Interviewer: A phenylalanine on one helix of the target, restriction endonuclease subunit S from Bacillota, sits among several side chains of a nanobody.

The target sequence is: MSEVTTCFDNLRVPVTASDRVPGKIPYYGANGIQDYVSGYTHSGEFVLIAEDGANDLNDYPIQYVNGAIWVNNHAHVIAGYKEKLENKFLSYSLKTVKMSTFIVGSGRSKLNLKALLEIPISMPNHDEQCCIGKFIETIDKTITLHQ

The starting nanobody is: QVQLVESGGGPVEAGGSLRLSCAASGRTFNILMMAWFRQAPGKEREFLSVLLWSDGRTSIADSVKGRFTMSRDPAKITVYLQMNGLKPEDTAVYYCAALGLGTGDDPYYYGLKLDWGQGTQVTVSS

The predicted pose of the binder on its target:
Amino acid sequence: MSEVTTCFDNLRVPVTASDRVPGKIPYYGANGIQDYVSGYTHSGEFVLIAEDGANDLNDYPIQYVNGAIWVNNHAHVIAGYKEKLENKFLSYSLKTVKMSTFIVGSGRSKLNLKALLEIPISMPNHDEQCCIGKFIETIDKTITLHQ
Amino acid sequence: QVQLVESGGGPVEAGGSLRLSCAASGRTFNILMMAWFRQAPGKEREFLSVLLWSDGRTSIADSVKGRFTMSRDPAKITVYLQMNGLKPEDTAVYYCAALGLGTGDDPYYYGLKLDWGQGTQVTVSS
């Protein structure tokens, strides 16, 4: 993964709930949106992956995002290189990974950045990646609507 | 990696019914879900229905809800599309798709594989 992704973890800013300024921008932690705030740390297309504090290692927290977001220090922020690794495909491929294999440390479970970037993702050509991403997105929207 | 063979298409009069089948073979143990799509001439491929292989749950697109239903035979690794109340607008090539885990040459690689059938023609005469 490291040769086809860019990491944006350096832009993350943790803010305690009492210090947050309310707004319309989603504030992300390890397991998804925790709040809505004013301002953003990142703007664009990204994949968010829990670093620590994942609620369920068997349903690992991974989000595809496109827009302005605020991200704290409990989720990694990555994106695939344009024309090399499509971000929806990346997010769904990571959901197939048994993350317990890559988790390090004793006590608190943590997926560090080095371990994340070493995950071996099979990469079909870019056009097939886009096709898979659209396929899954269409099906996920349909299933969500019927729950 | 997975081969998909659709069958059951053909000509049918408006108001009629057809049951399409899609049999999967090859490395079928990695299938996560199967789906039906259709493509009319000059149009983009349209999603119709999906079945999650783990528990058999299905979802049907609003455009065909109430007329089409999807089911499976897990022993034969086969899915079906029951189409009732057919209209000339349903004329299309109907495609089966399977999304599964890819097994590259290296056991340490993770990935997704999307396989399509060759399609079966459905023609609804007015």

How do they meet?

Designer: That residue is the target's Phe135, numbering sequentially along each chain rather than by an antibody scheme. The binder's Met33, Ala35, Phe37, Ala97, Leu99 and Leu114 surround it, while the CDR3 loop also reaches the target's Tyr92 and Pro120. All structures and effects on binding here are computed, reflecting a model's assessment of the interface rather than any measurement.

Interviewer: What does p.Leu52Lys/p.Tyr109Met do?

Designer: Predicted binding is improved, making this the current lead. In CDR2, Leu52 rests against the target's Ile143, which lysine only grazes. In CDR3, Tyr109 lies on the target's Pro120 and Ser122, while methionine just brushes Pro120. The binder's Val50 gains the target's Phe135, but these mostly lighter contacts don't explain the gain.

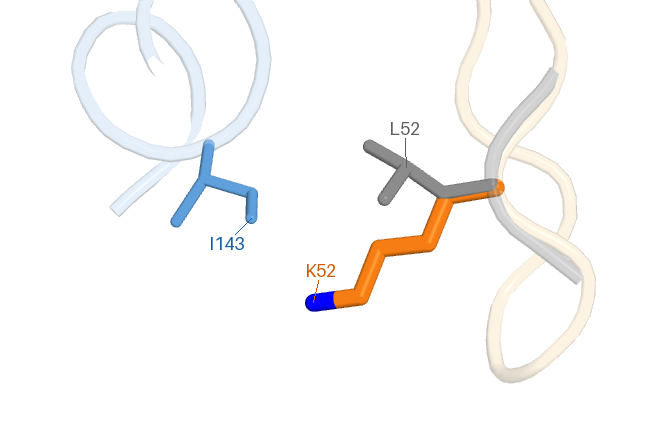
The p.Leu52Lys change beside target Ile143, with the old binder laid onto the new pose, the old side chain gray, the new one orange and the target blue. These views use one predicted model apiece and draw its polar contacts as dashes; the discussion ignores those that don't recur across predictions.

Interviewer: Building on that, what about p.Met33Ile/p.Leu112Ile?

Designer: Predicted binding is essentially unchanged, and neither change is kept. In CDR1, Ile33 retains the target's Ile139 but loses Phe135. In CDR3, Ile112 retains the target's Tyr92 and Ile132, trading Thr96 and Ile136 for Phe89. Both positions stay hydrophobic, which may be why the pair is tolerated.

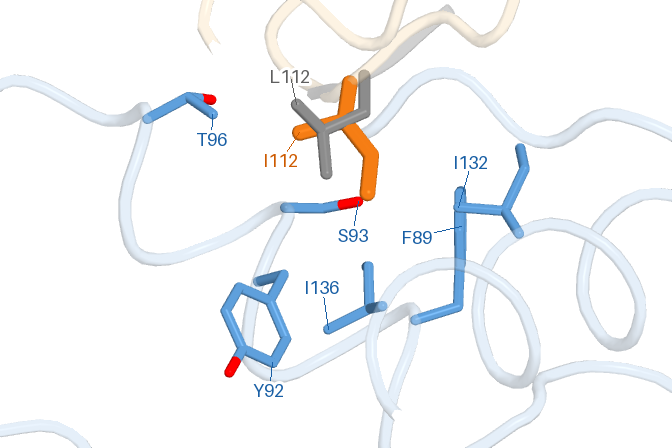
The p.Leu112Ile change among target Phe89, Tyr92, Thr96 and Ile132.

Interviewer: And p.Leu112Met/p.Leu114Val?

Designer: It ranks worse. In the current lead, both leucines touch the target's Ile132. The variant cannot be placed reliably, so I can only infer that flexible methionine, shorter valine or both fit that hydrophobic surface less well.

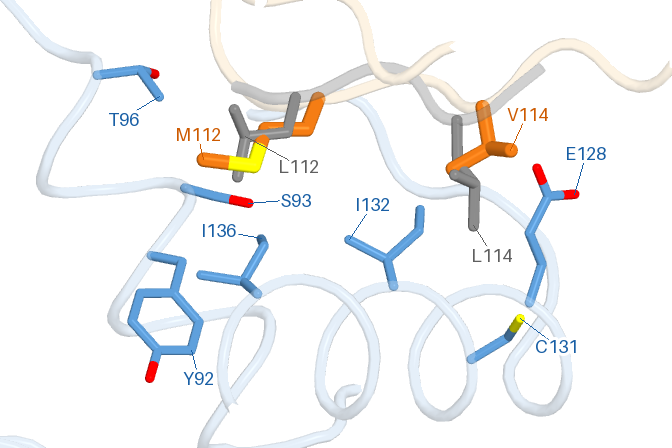
The p.Leu112Met/p.Leu114Val changes near target Tyr92, Cys131 and Ile132.

Interviewer: How does p.Leu112Phe fare?

Designer: It is predicted to boost binding and joins the current lead. Phenylalanine keeps leucine's contacts with the target's Tyr92, Thr96, Ile132 and Ile136, and adds Ser93. The binder's Met109 and Trp116 also pick up the target's Ile121 and Cys131, respectively. This lone change earns the credit, probably because the ring fills the space between the helices more fully.

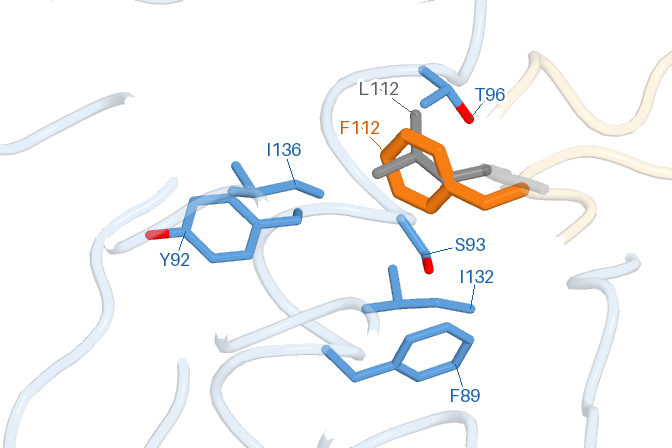
The p.Leu112Phe change with target Tyr92, Ser93, Thr96, Ile132 and Ile136.

Interviewer: What happens with p.Val50Glu/p.Ala97Tyr?

Designer: Predicted binding is greatly reduced. In the current lead, Val50 touches the target's Ile139 and Ala97 touches its Phe135. No dependable pose emerges for the variant. A charge against hydrophobic surface could be costly, as could a large ring where only a methyl group sits.

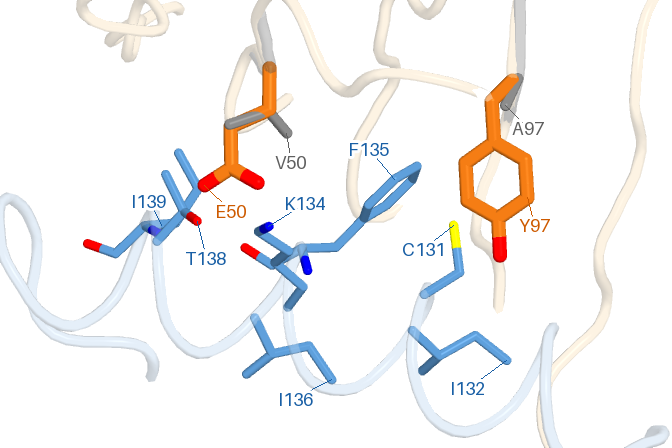
The p.Val50Glu/p.Ala97Tyr variant laid onto the earlier pose, near target Phe135 and Ile139.

Interviewer: What about p.Arg57Ser/p.Leu114Phe?

Designer: This is a poorer predicted binder. In CDR2, Arg57 skims the target's Ile139 and Thr142, whereas serine skims Ile143. Phe114 keeps leucine's contacts with the target's Ile132 and Phe135 but loses Glu128 and Cys131, and the binder's Trp116 also leaves Cys131. Those losses may matter, though this trial cannot separate the changes.

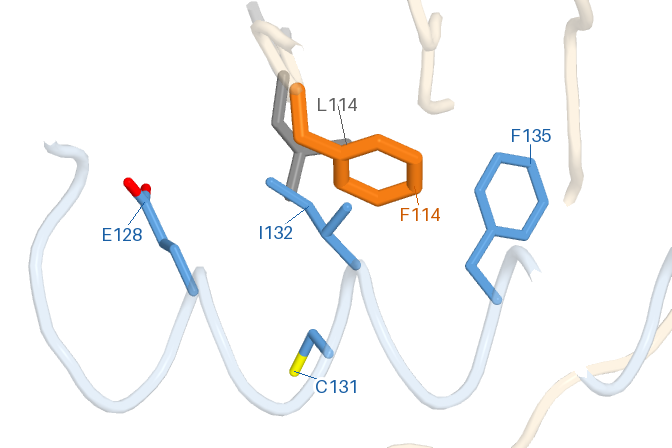
The p.Leu114Phe change beside target Glu128, Cys131, Ile132 and Phe135.

Interviewer: How does p.Ala97Thr/p.Tyr108His/p.Met109Asp/p.Phe112Pro compare?

Designer: It ranks far worse, and its placement is uncertain. Proline removes the ring lying between the target's Tyr92 and Ile136 and constrains the backbone. Aspartate puts a charge where Met109 lies along the target's Pro120 to Ser122. Either could hurt, as could the accompanying changes.

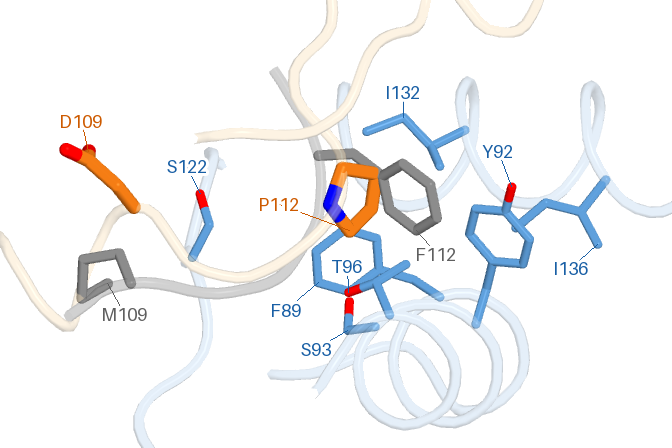
The p.Met109Asp/p.Phe112Pro changes with target Tyr92, Ser122 and Ile136.

Interviewer: And p.Phe29Gly/p.Met109His/p.Phe112Leu/p.Leu114Val?

Designer: The combination is predicted to be severely damaging, with no trustworthy pose. The binder's Phe29 has no steady contact to lose, but Leu112 undoes the earlier gain, and Val114 shortens a side chain reaching the target's Glu128, Cys131, Ile132 and Phe135. Thinner hydrophobic packing is a plausible cause.

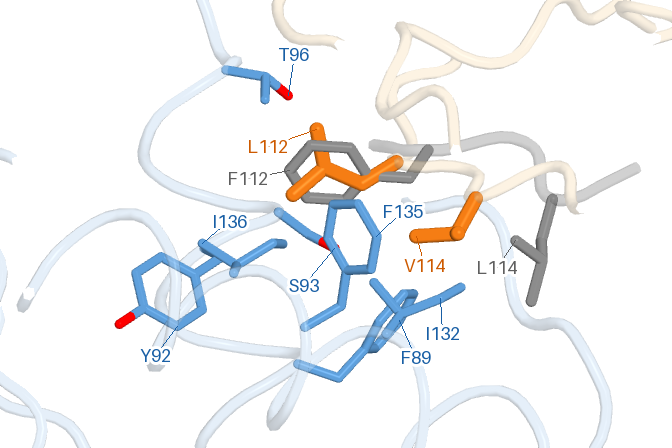
The p.Phe112Leu/p.Leu114Val changes near target Tyr92, Ile132 and Phe135.

Interviewer: What comes of p.Arg57Ser/p.Tyr110Leu/p.Gly111Tyr/p.Phe112Arg?

Designer: It is predicted to diminish binding sharply. In the current lead, Tyr110 lies against the target's Val97, Phe102 and Pro120, with backbone-to-backbone hydrogen bonds to Pro120 and Ser122. The binder's Gly111 backbone bonds to the target's Thr96. The variant has no reliable arrangement, perhaps because it strips rings, crowds this segment and brings charge into a hydrophobic groove.

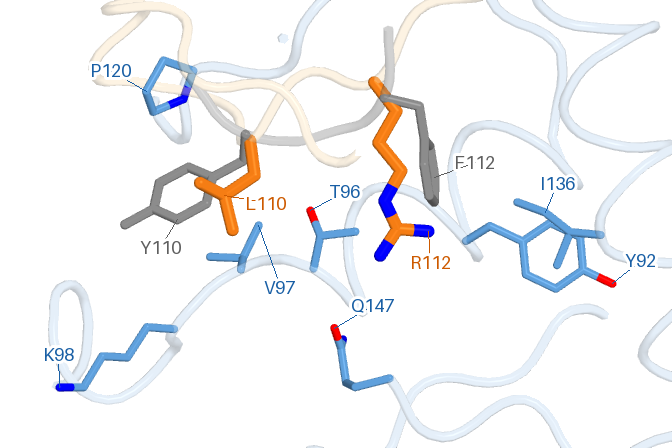
The p.Tyr110Leu/p.Phe112Arg changes laid onto the earlier pose, near target Tyr92, Val97 and Pro120.

Interviewer: What about p.Leu101Glu/p.Gly111Ala?

Designer: That gives a much poorer predicted binder. Both original residues meet the target's Thr96, Leu101 through packing and Gly111 through its backbone, and the new contacts are uncertain. Glycine may permit a backbone shape that alanine resists, or the glutamate may be poorly accommodated.

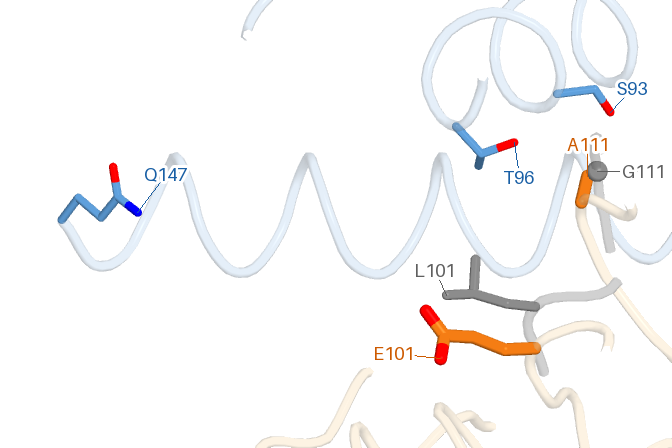
The p.Leu101Glu/p.Gly111Ala changes with target Ser93, Thr96 and Gln147.

Interviewer: Where does p.Tyr108Phe/p.Leu114Thr land?

Designer: It ranks far worse, without a convincing pose. The current lead's Tyr108 only grazes the target's Pro120, while its Leu114 sits against the helix carrying the target's Phe135. I suspect the smaller, more polar threonine, but the trial doesn't isolate it.

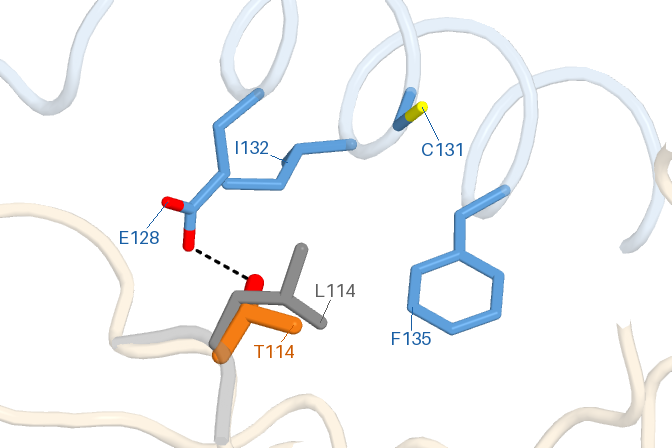
The p.Leu114Thr change beside target Glu128, Cys131, Ile132 and Phe135.

Interviewer: And p.Gly102Pro/p.Gly104Pro?

Designer: The pair is predicted to be advantageous, and both enter the current lead. Neither CDR3 position touches the target steadily, before or after. Elsewhere, the binder's Leu32, Phe47 and Tyr110 gain the target's Leu145, Lys134 and Ile119, respectively, while its Leu101 leaves the target's Thr96. Proline restricts backbone motion, so the loop may be held closer to its bound shape.

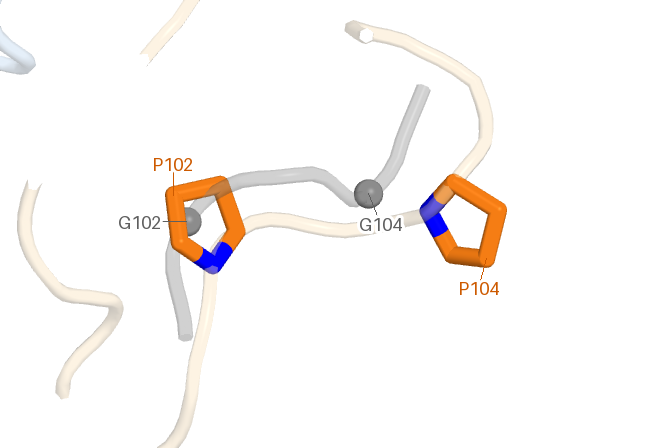
The p.Gly102Pro/p.Gly104Pro changes, with no target residue close enough to draw.

Interviewer: What does p.Leu51Ile/p.Ala97Tyr/p.Tyr110Ile/p.Leu114Lys do?

Designer: Predicted binding is heavily reduced, and the variant cannot be positioned with confidence. Ile110 removes the ring lying on the target's Val97, Phe102, Ile119 and Pro120. Tyr97 adds bulk and Lys114 adds charge at positions facing the target's Phe135. Any of these might be responsible.

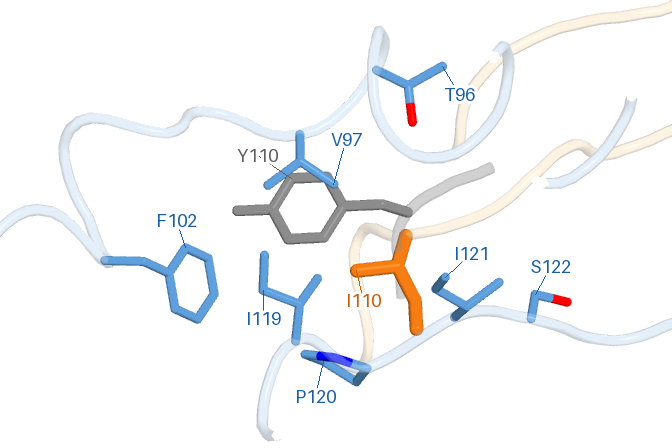
The p.Tyr110Ile change among target Val97, Phe102, Ile119 and Pro120.

Interviewer: What about p.Leu114Phe alone?

Designer: It is predicted to diminish binding. The ring keeps leucine's contacts with the target's Glu128, Ile132 and Phe135 and adds Cys131. However, the binder's Leu32 and Phe47 lose the target's Leu145 and Lys134, and its Val50 trades the target's Thr138 for Phe135. The extra bulk may shift how the nanobody sits.

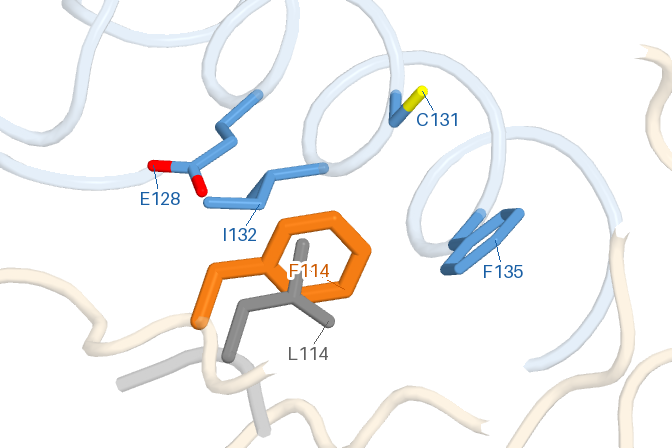
The p.Leu114Phe change with target Glu128, Cys131, Ile132 and Phe135.

Interviewer: And p.Trp53Leu/p.Gly100Ser/p.Thr103Ser/p.Leu114Phe?

Designer: This is a better predicted binder and becomes the current lead. Binder positions 53, 100 and 103 make no steady contact in either form, and Phe114 again adds the target's Cys131. The binder's Phe47 and Val50 gain the target's Phe135, and its Lys52 reaches the target's Asp140, while contacts from Leu32 to the target's Leu145 and from Phe47 to its Lys134 and Thr138 disappear. Since Phe114 alone ranks worse, the accompanying changes presumably outweigh or accommodate it, perhaps by reshaping the loops.

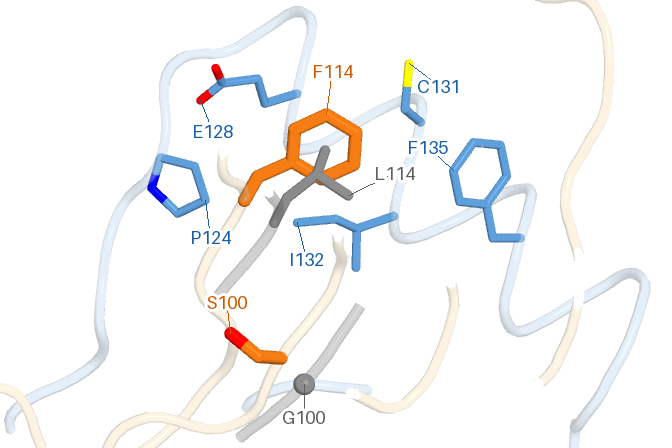
The p.Gly100Ser/p.Leu114Phe changes with target Pro124, Cys131 and Phe135.

Interviewer: From there, how does p.Phe114Tyr fare?

Designer: It is predicted to be highly damaging. Phe114 lies against the target's Glu128, Cys131, Ile132 and Phe135, whereas tyrosine yields no dependable pose. The only addition is a hydroxyl, which probably lacks room or a hydrogen-bond partner.

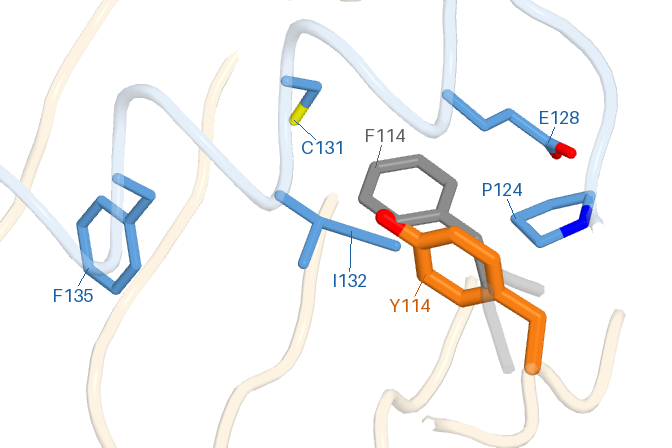
The p.Phe114Tyr change beside target Pro124, Glu128, Cys131 and Ile132.

Interviewer: And p.Pro107Ser/p.Phe114Tyr?

Designer: It also ranks far worse than the current lead, with its placement unresolved. The binder's Pro107 only brushes the target's Pro120, and serine there doesn't rescue the tyrosine, which could account for the drop by itself.

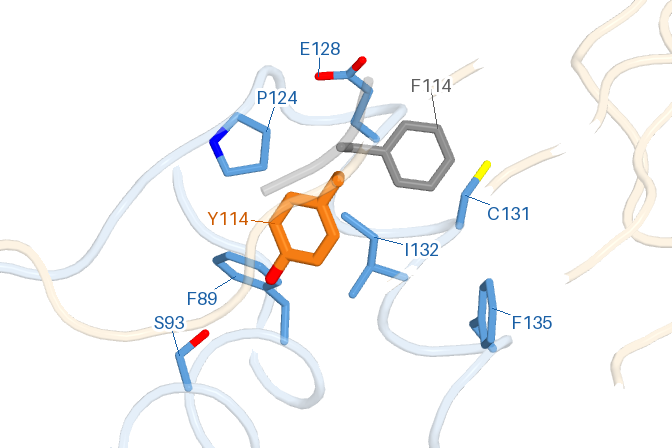
The p.Phe114Tyr change with target Phe89, Pro124, Glu128 and Phe135.

Interviewer: Which design ranks best overall?

Designer: The one carrying p.Leu52Lys/p.Trp53Leu/p.Gly100Ser/p.Gly102Pro/p.Thr103Ser/p.Gly104Pro/p.Tyr109Met/p.Leu112Phe/p.Leu114Phe. It is a far better predicted binder than the start, with a confidently modelled interface.

Its sequence is: QVQLVESGGGPVEAGGSLRLSCAASGRTFNILMMAWFRQAPGKEREFLSVLKLSDGRTSIADSVKGRFTMSRDPAKITVYLQMNGLKPEDTAVYYCAALSLPSPDDPYMYGFKFDWGQGTQVTVSS

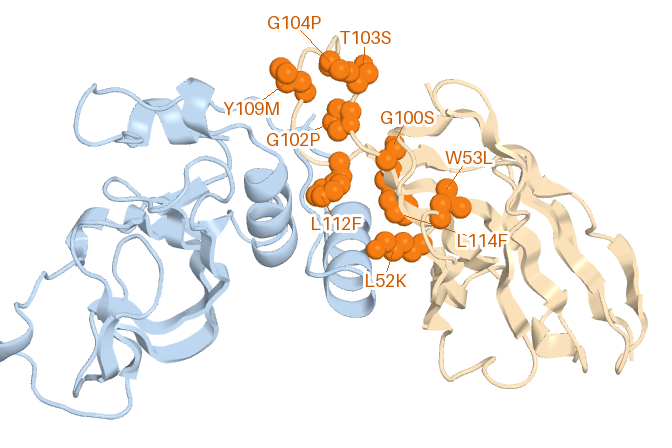
The whole final complex, with the target pale blue, the binder pale orange and side chains that differ from the start as orange spheres.

Interviewer: So what does this target want from a binder?

Designer: The predictions favor hydrophobic cover over the target's Phe135 and Ile139, supplied by the binder's Met33, Ala35, Phe37, Phe47 and Val50. At the edge, the binder's Lys52 forms a modelled salt bridge with the target's Asp140, though its contribution is never isolated.

In CDR3, the clearest preference is phenylalanine at 112, between the target's helices. The predictions also favor keeping aromatic Tyr110, with its backbone paired to the target's Pro120 and Ser122, and tiny Gly111 beside it, while prolines at binder positions 102 and 104 help as a pair. Position 114 suits a sizeable nonpolar side chain: leucine, or phenylalanine together with its accompanying changes.

They argue directly against tyrosine at 114. Less certainly, because the changes come in combinations, they disfavor charge at binder positions 50, 101, 112 and 114, bulk at 97 and 111, proline at 112, and short branched side chains at 114.